A binder for this site on an ImmA/IrrE family metallo-endopeptidase from Flaviflexus must cover an uneven, largely nonpolar surface. Aliphatic side chains project from the strands, flanked by aromatic rings, prolines and a few charged groups. The chemical problem is to exclude water from these surfaces without leaving polar atoms buried and unpaired.

Target sequence: MTESDLIAALEDAGVHVVFLPYPKPGSYWHAHQLIVIDARLSSRWQRCTLAHEAVHAWYGHEGPCAPETEAWVDERAAGLLVTEQAYARAEWLHGPDVHAIADELDVTPWVIEAFQRTLRRVA

Starting minibinder: MKMSKEEFFRRAKDIARRFNEADPDDDEKLEKISEDALSLFRELFGEDFDFHNMRWDEAYDQQ

Predicted complex (target, then binder):
Amino acid sequence: MTESDLIAALEDAGVHVVFLPYPKPGSYWHAHQLIVIDARLSSRWQRCTLAHEAVHAWYGHEGPCAPETEAWVDERAAGLLVTEQAYARAEWLHGPDVHAIADELDVTPWVIEAFQRTLRRVA
Amino acid sequence: MKMSKEEFFRRAKDIARRFNEADPDDDEKLEKISEDALSLFRELFGEDFDFHNMRWDEAYDQQ
């Protein structure tokens, strides 16, 4: 999904997104139905961070989550950003090189790591 | 007495515009914009808001 598609889907669900200078990459504030993304991040990091926060918003998470929940959120976010077809082609071209695949697919390395975990879990 | 959602978004929109228009090399202006954003968040969320929902150090180390 594009960043604009994510923002539109969130707004339709009543969750607002703002891009402002912020002391961390992003947050979802359940009480305010608000996602904040740090405006100083690169476009790639903003889109991937937005996908992460969008998953928190769609599942109604409040406050800090356990590490297992954060890993699950990353996996769901990766599914929003990466298709199996695009991943398979990138892996065919580069091997299972996380950084090369991430650059090919215009996502952060953590997205590819999370996507790879979903493939191992199912297989 | 807390700030309304409408007032928050009005101020957020103004800060975002100022950030997008600022010269990226104008450190003094960018610092002032960041201070205004922090003040806005403190007014809405309170001084003790939680930052633990994201991979903090990795985000900035990979830019």

All structures and outcomes here are predictions from a structural model, plausible but untested by experiment. Each mutant is built on and compared with the baseline, the best design up to that point.

## Mutant 1: F49K

With F49K, the binder is predicted to hold the target more loosely. The binder's Phe49, in a loop, lies against target Tyr22 and Trp29, whereas lysine finds no lasting partner. Binder Phe51 moves against Trp29, apparently without making up the loss. A flexible, charged chain is probably a poor substitute for a ring here, and Phe49 stays.

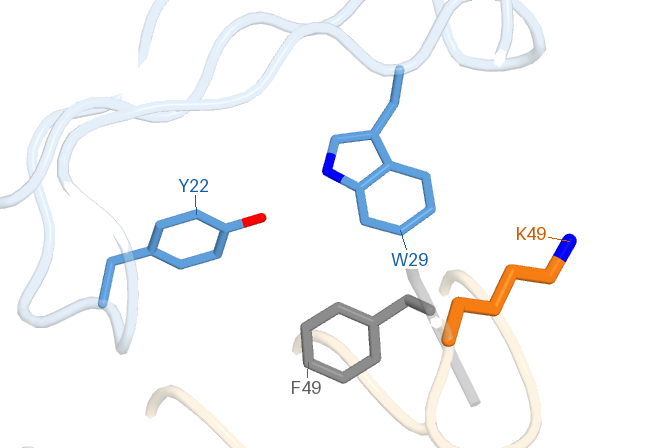
F49K near target Tyr22 and Trp29, with the old side chain gray, the new one orange and target residues blue. Throughout, dashed lines are the polar contacts of just the one model drawn; some don't hold up in repeat predictions, and the text doesn't count them.

## Mutant 2: N53Q and Y60F

The N53Q/Y60F mutant is expected to lose affinity. Binder Asn53 only grazes the target, but Tyr60 contacts target Lys24, Pro25 and Leu41 and hydrogen-bonds to Asp38. Phenylalanine lacks the hydroxyl for such a bond, which may matter, but the mutant cannot be placed reliably and neither mutation is isolated. Both are dropped.

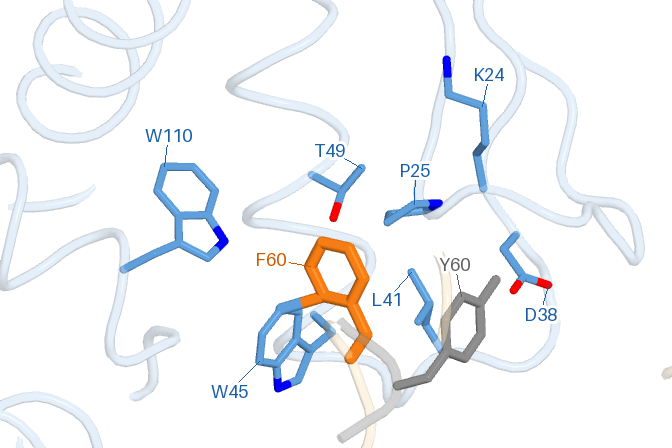
Y60F with target residues including Lys24, Pro25, Asp38 and Leu41.

## Mutant 3: L44V, D50E and M54E

Carrying L44V, D50E and M54E, the binder forms a much weaker predicted interaction. Its Leu44, on helix 2, rests on target His32, while Asp50 and Met54 just brush target Lys24. Valine is shorter than leucine and less suited to a helix, but with three mutations and no dependable pose, the cause remains open. None is kept.

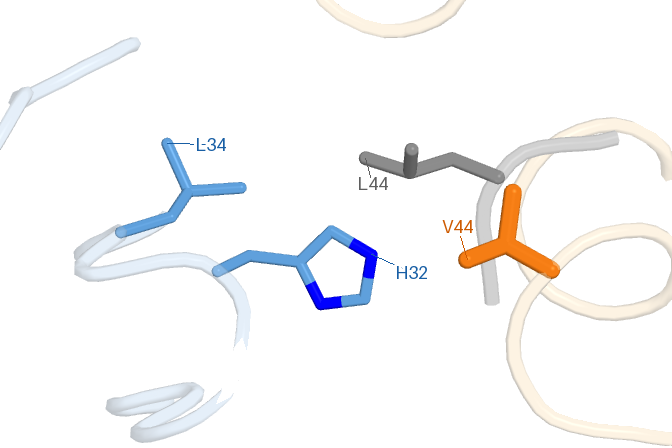
L44V beside target His32 and Leu34.

## Mutant 4: I33M, F49Y and A59Q

For I33M, F49Y and A59Q together, the computed result is a loss of binding. In the baseline, binder Ile33 skims target Pro21, Phe49 meets Tyr22 and Trp29, and Ala59 meets Pro25 and Trp45. The last two mutations add polar groups at nonpolar contacts, a possible cost that the uncertain pose cannot confirm. The baseline stands.

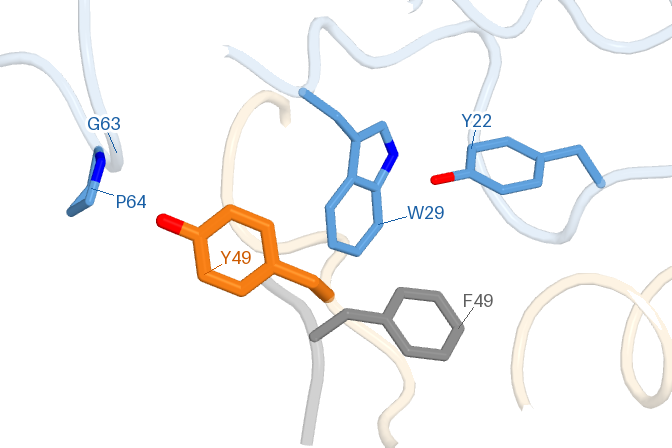
F49Y with target Tyr22, Trp29, Gly63 and Pro64.

## Mutant 5: W56S

W56S is predicted to strengthen binding. Trp56, on the binder's helix 3, touches target Pro25, while serine makes no stable contact. The pose shifts, and binder Tyr60 also leaves Pro25. Lost contacts do not explain a gain, though removing the bulky indole may let the rest of the binder settle better. W56S enters the baseline.

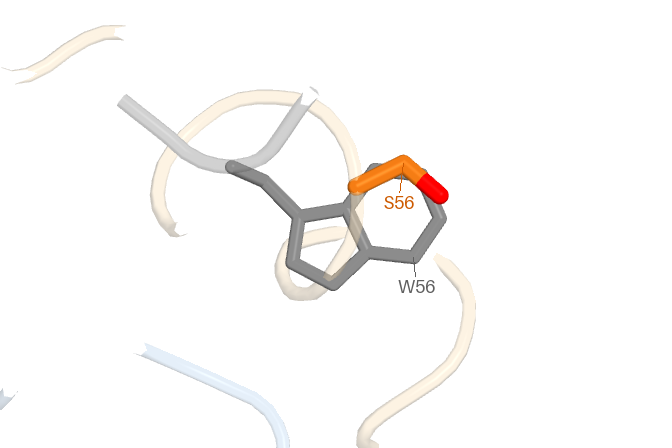
W56S, with the old binder laid onto the new pose and no target residue close enough to draw.

## Mutant 6: F45T and E58A

With F45T and E58A, the modelled grip is far worse, and no clear pose emerges. Binder Phe45, on helix 2, spans target Trp29, His32 and Leu34, whereas Glu58 has no regular partner. A small, polar threonine could hardly cover that patch, making F45T the likelier cause, although it is not tested alone. Both are discarded.

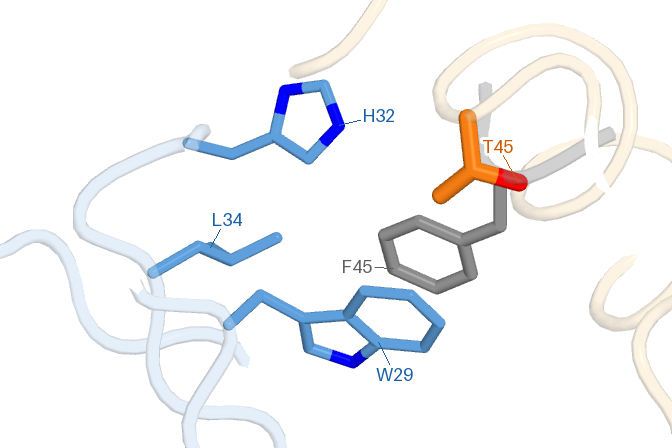
F45T facing target Trp29, His32 and Leu34.

## Mutant 7: F41M

The F41M binder is predicted to bind far more loosely. Its Phe41, on helix 2, sits among target Leu20, Tyr22 and Val36, and the methionine mutant has no well-defined position on the target. Since both side chains are hydrophobic, the site seems to need the breadth and rigidity of a ring. The mutation is rejected.

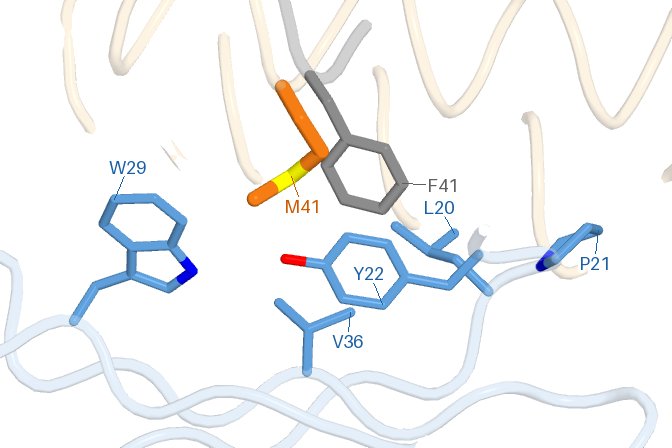
F41M among target Leu20, Pro21, Tyr22, Trp29 and Val36.

## Mutant 8: F45M

The F45M mutant is expected to lose affinity. Methionine retains the phenylalanine's contacts with target Trp29 and His32 but loses Leu34. The pose shifts, bringing binder Phe51 and Met54 against target Lys24, and Met54 against Gly26. These additions evidently do not repay the poorer coverage of the patch, so Phe45 remains.

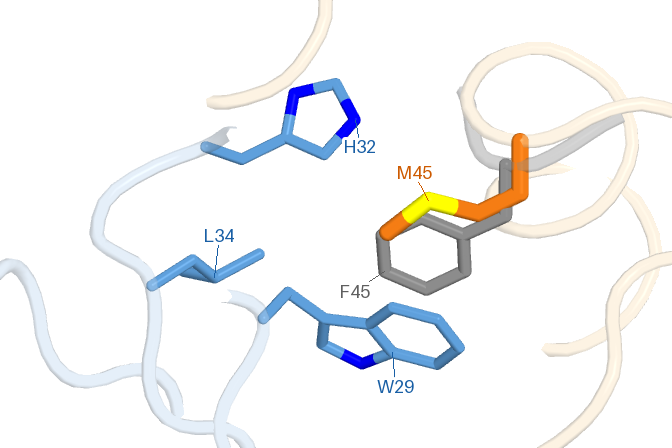
F45M beside target Trp29, His32 and Leu34.

## Mutant 9: L40Y and L44F

Carrying L40Y and L44F, the binder makes a far weaker computed interaction, with no trustworthy pose. Binder Leu40 lies at the edge of target Leu20, and Leu44 against His32. Two new rings one helical turn apart may crowd the interface or the binder's own core, but their effects cannot be separated. Neither is retained.

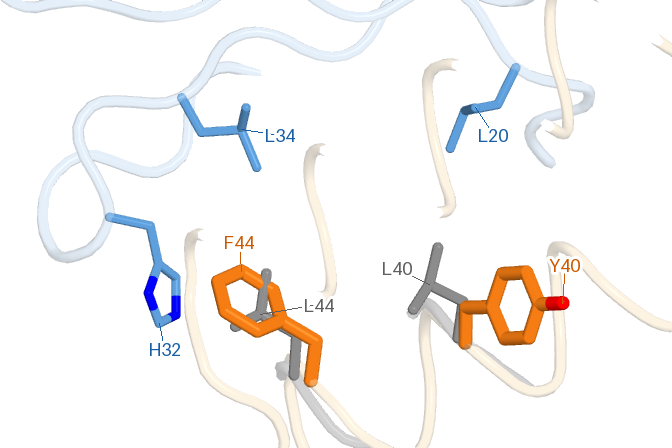
L40Y and L44F near target Leu20, His32 and Leu34.

## Mutant 10: F41Y, F51P and D61A

Combining F41Y, F51P and D61A gives a predicted gain in binding. Binder Tyr41 keeps the contacts with target Leu20, Tyr22 and Val36, and adds packing against Pro21 and a hydrogen bond to its backbone. Proline has no amide hydrogen, so the hydroxyl presumably donates to the carbonyl.

In the binder's loops, Pro51 touches target Pro23 as Phe51 did. Ala61, unlike the unengaged aspartate, meets target His52 and forms a backbone hydrogen bond with Glu53. As the pose shifts, binder Gln63 reaches target Trp45, Ala37 leaves Pro21, and Phe49 leaves Tyr22. The credit cannot be divided, and all three mutations join the baseline.

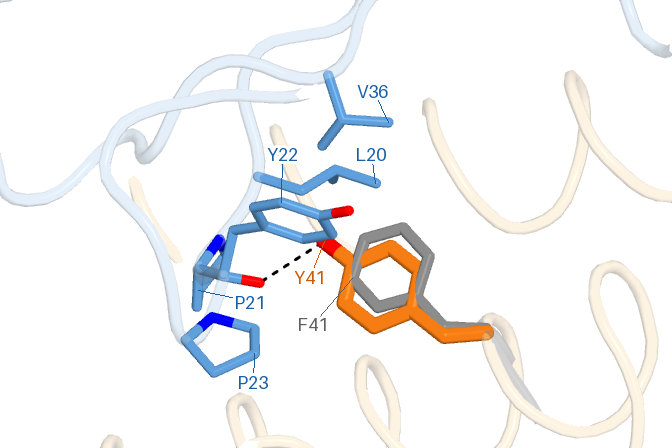
F41Y with target Leu20, Pro21, Tyr22, Pro23 and Val36.

## Mutant 11: F9L and Y60F

F9L with Y60F weakens predicted binding. On the binder's helix 1, Phe9 covers target His16, Val18 and Leu34, but leucine reaches only His16. Binder residue 60 trades target Lys24 and Ser27 for Pro25, Trp45, Thr49 and Trp110. In the altered pose, binder Lys5 gains target His16 and Gln63 loses Trp45. Reduced coverage of the strands is a plausible cause, although Y60F may contribute. The pair is dropped.

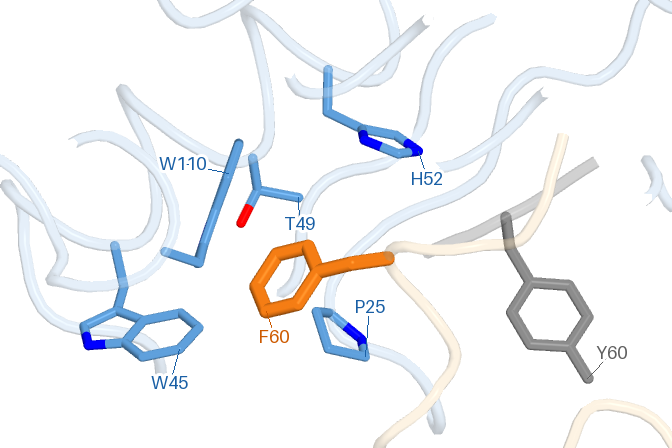
Y60F near target Pro25, Trp45, Thr49 and Trp110, with the old binder laid onto the new pose.

## Mutant 12: L40G

With L40G, the binder is expected to grip far worse, and its placement becomes uncertain. The marginal contact of binder Leu40 with target Leu20 hardly explains this. Glycine favors helices poorly and removes the whole side chain, so the mutation may undermine helix 2, which carries Tyr41 and Phe45. Leu40 stays.

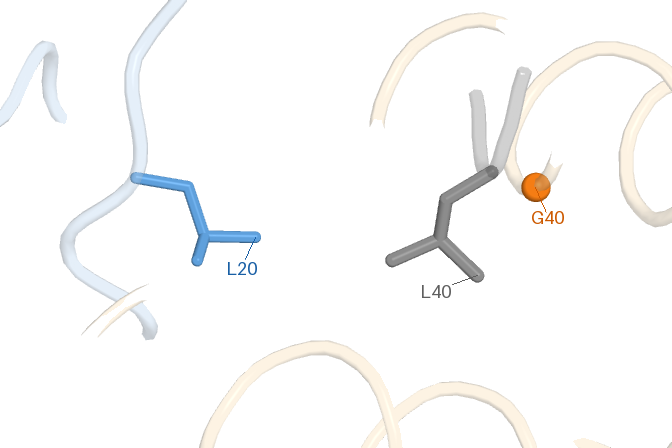
L40G near target Leu20, with the mutant laid onto the baseline's pose.

## Mutant 13: Y41F and F45Y

The Y41F/F45Y binder is predicted to bind much more loosely, without a reliable pose. One mutation removes the hydroxyl that bonds to target Pro21. The other adds a hydroxyl at the patch of target Trp29, His32 and Leu34. Earlier baselines tolerate Phe41, so suspicion falls more on F45Y, though neither is isolated. The baseline is unchanged.

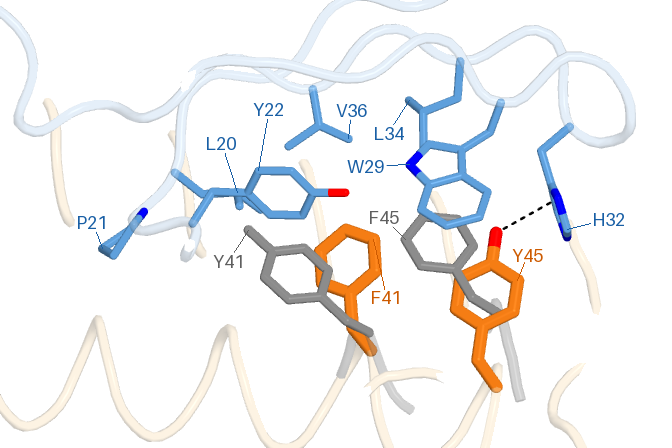
Y41F and F45Y with target residues including Pro21, Tyr22, Trp29, His32 and Leu34.

## Mutant 14: R55S

The R55S mutant is expected to gain affinity. Arg55, on the binder's helix 3, lies against target Trp29, whereas serine merely grazes Lys24. The binder repositions, so that its Asp48 meets Trp29, Ala37 regains target Pro21, and Ala12 leaves Leu20. As at neighboring position 56, removing bulk may permit a better overall fit. R55S is carried forward.

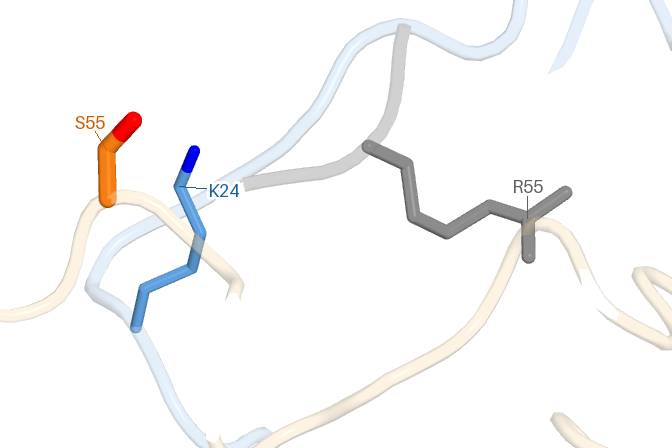
R55S near target Lys24, with the old binder laid onto the new pose.

## Mutant 15: Y41M

Carrying Y41M, the binder forms a far weaker modelled interaction. Methionine still reaches target Tyr22 and Val36, but loses Leu20 and the hydrogen bond to Pro21. The pose changes: binder Ala12 returns to Leu20, while Asp48 leaves target Trp29 and Phe49 leaves Pro23. Together with F41M, this points to a need for an aromatic ring. Tyr41 stays.

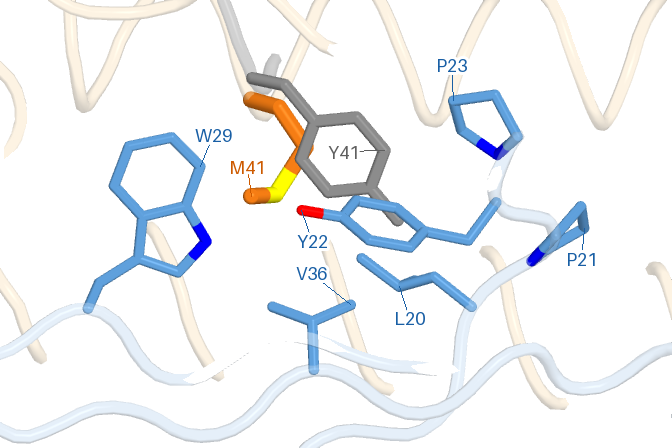
Y41M among target residues including Leu20, Pro21, Tyr22 and Val36.

## Mutant 16: F8L and M54A

For F8L with M54A, the predicted result is a large loss of binding. In the baseline, binder Phe8 contacts target Leu34, and Met54 rests on Tyr22 and Lys24. Both mutations shrink a packing side chain, and either could be responsible, since the mutant has no settled pose to inspect. Neither is kept.

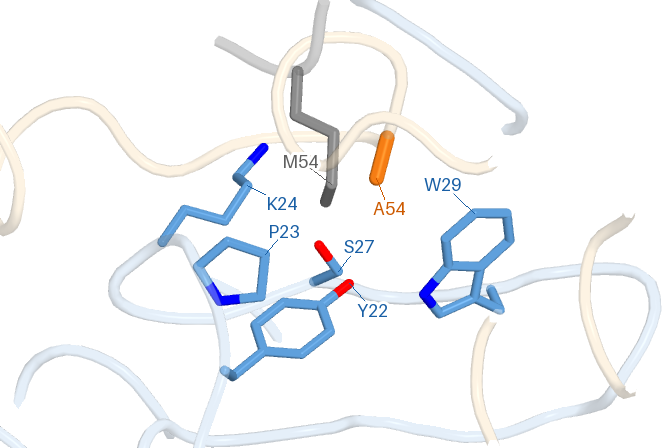
M54A near target Tyr22, Pro23, Lys24 and Trp29, with the mutant laid onto the baseline's pose.

## Mutant 17: L40F and F45Y

L40F with F45Y greatly weakens computed binding and leaves the pose unresolved. The mutations enlarge binder Leu40, at the fringe of target Leu20, and add a hydroxyl to the ring facing target Trp29, His32 and Leu34. Each echoes an earlier loss, suggesting little room for such additions, but neither is tested singly. Both are rejected.

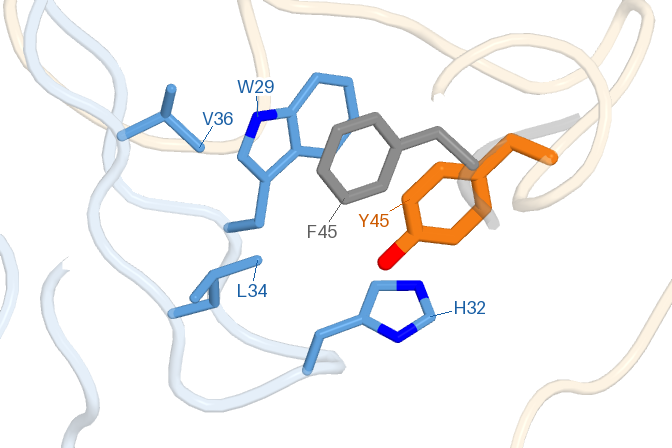
F45Y facing target Trp29, His32, Leu34 and Val36, with the mutant laid onto the baseline's pose.

## Mutant 18: L44Y and H52D

With L44Y and H52D, the binder is predicted to grip better. Tyr44 lies against target His32 as leucine did and adds a hydrogen bond to it, while binder Lys5 loses its contact there. Binder residue 52, in a loop, has no persistent target contact as either histidine or aspartate. Tyrosine's pairing with the imidazole is the more visible explanation, but an effect of H52D is not excluded. Both are kept.

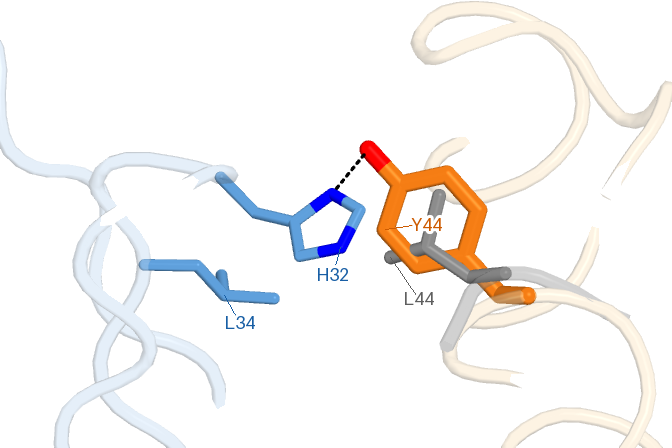
L44Y beside target His32 and Leu34.

## What the predictions favor

Mutant 18 is the best design overall, with a confidently modelled interface and predicted binding far better than that of the starting design. It carries F41Y, L44Y, F51P, H52D, R55S, W56S and D61A.

Final sequence: MKMSKEEFFRRAKDIARRFNEADPDDDEKLEKISEDALSLYREYFGEDFDPDNMSSDEAYAQQ

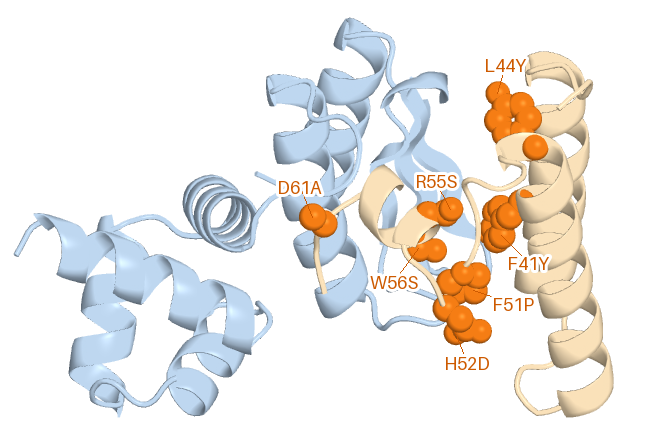
The final complex, with the target pale blue, the binder pale orange and side chains that differ from the start as orange spheres.

The predictions favor an aromatic face on the binder's helix 2. Position 41 needs a ring against target Leu20, Tyr22 and Val36, and position 45 suits phenylalanine across Trp29, His32 and Leu34. Tyrosines at 41 and 44 add hydrogen bonds to the target's Pro21 backbone and His32, although each enters alongside other mutations.

Around this center, binder Phe8 and Phe9 cover target Leu34, with Phe9 extending to His16 and Val18. Binder Ile15 meets target Leu20, Phe19 meets Pro21, Ala39 and Arg40, and Phe49 meets Pro23 and Trp29. At binder positions 55 and 56, serine is favored over the original large residues.

The clearest things to avoid in the binder are methionine at 41 or 45, lysine at 49 and glycine at 40. Tyrosine at 45, rings at 40 and smaller residues at 8 or 9 are also suspect, though seen only in combinations. Hydroxyl groups appear to belong where the target offers them a partner, and plain aromatic rings where it offers mainly nonpolar surface.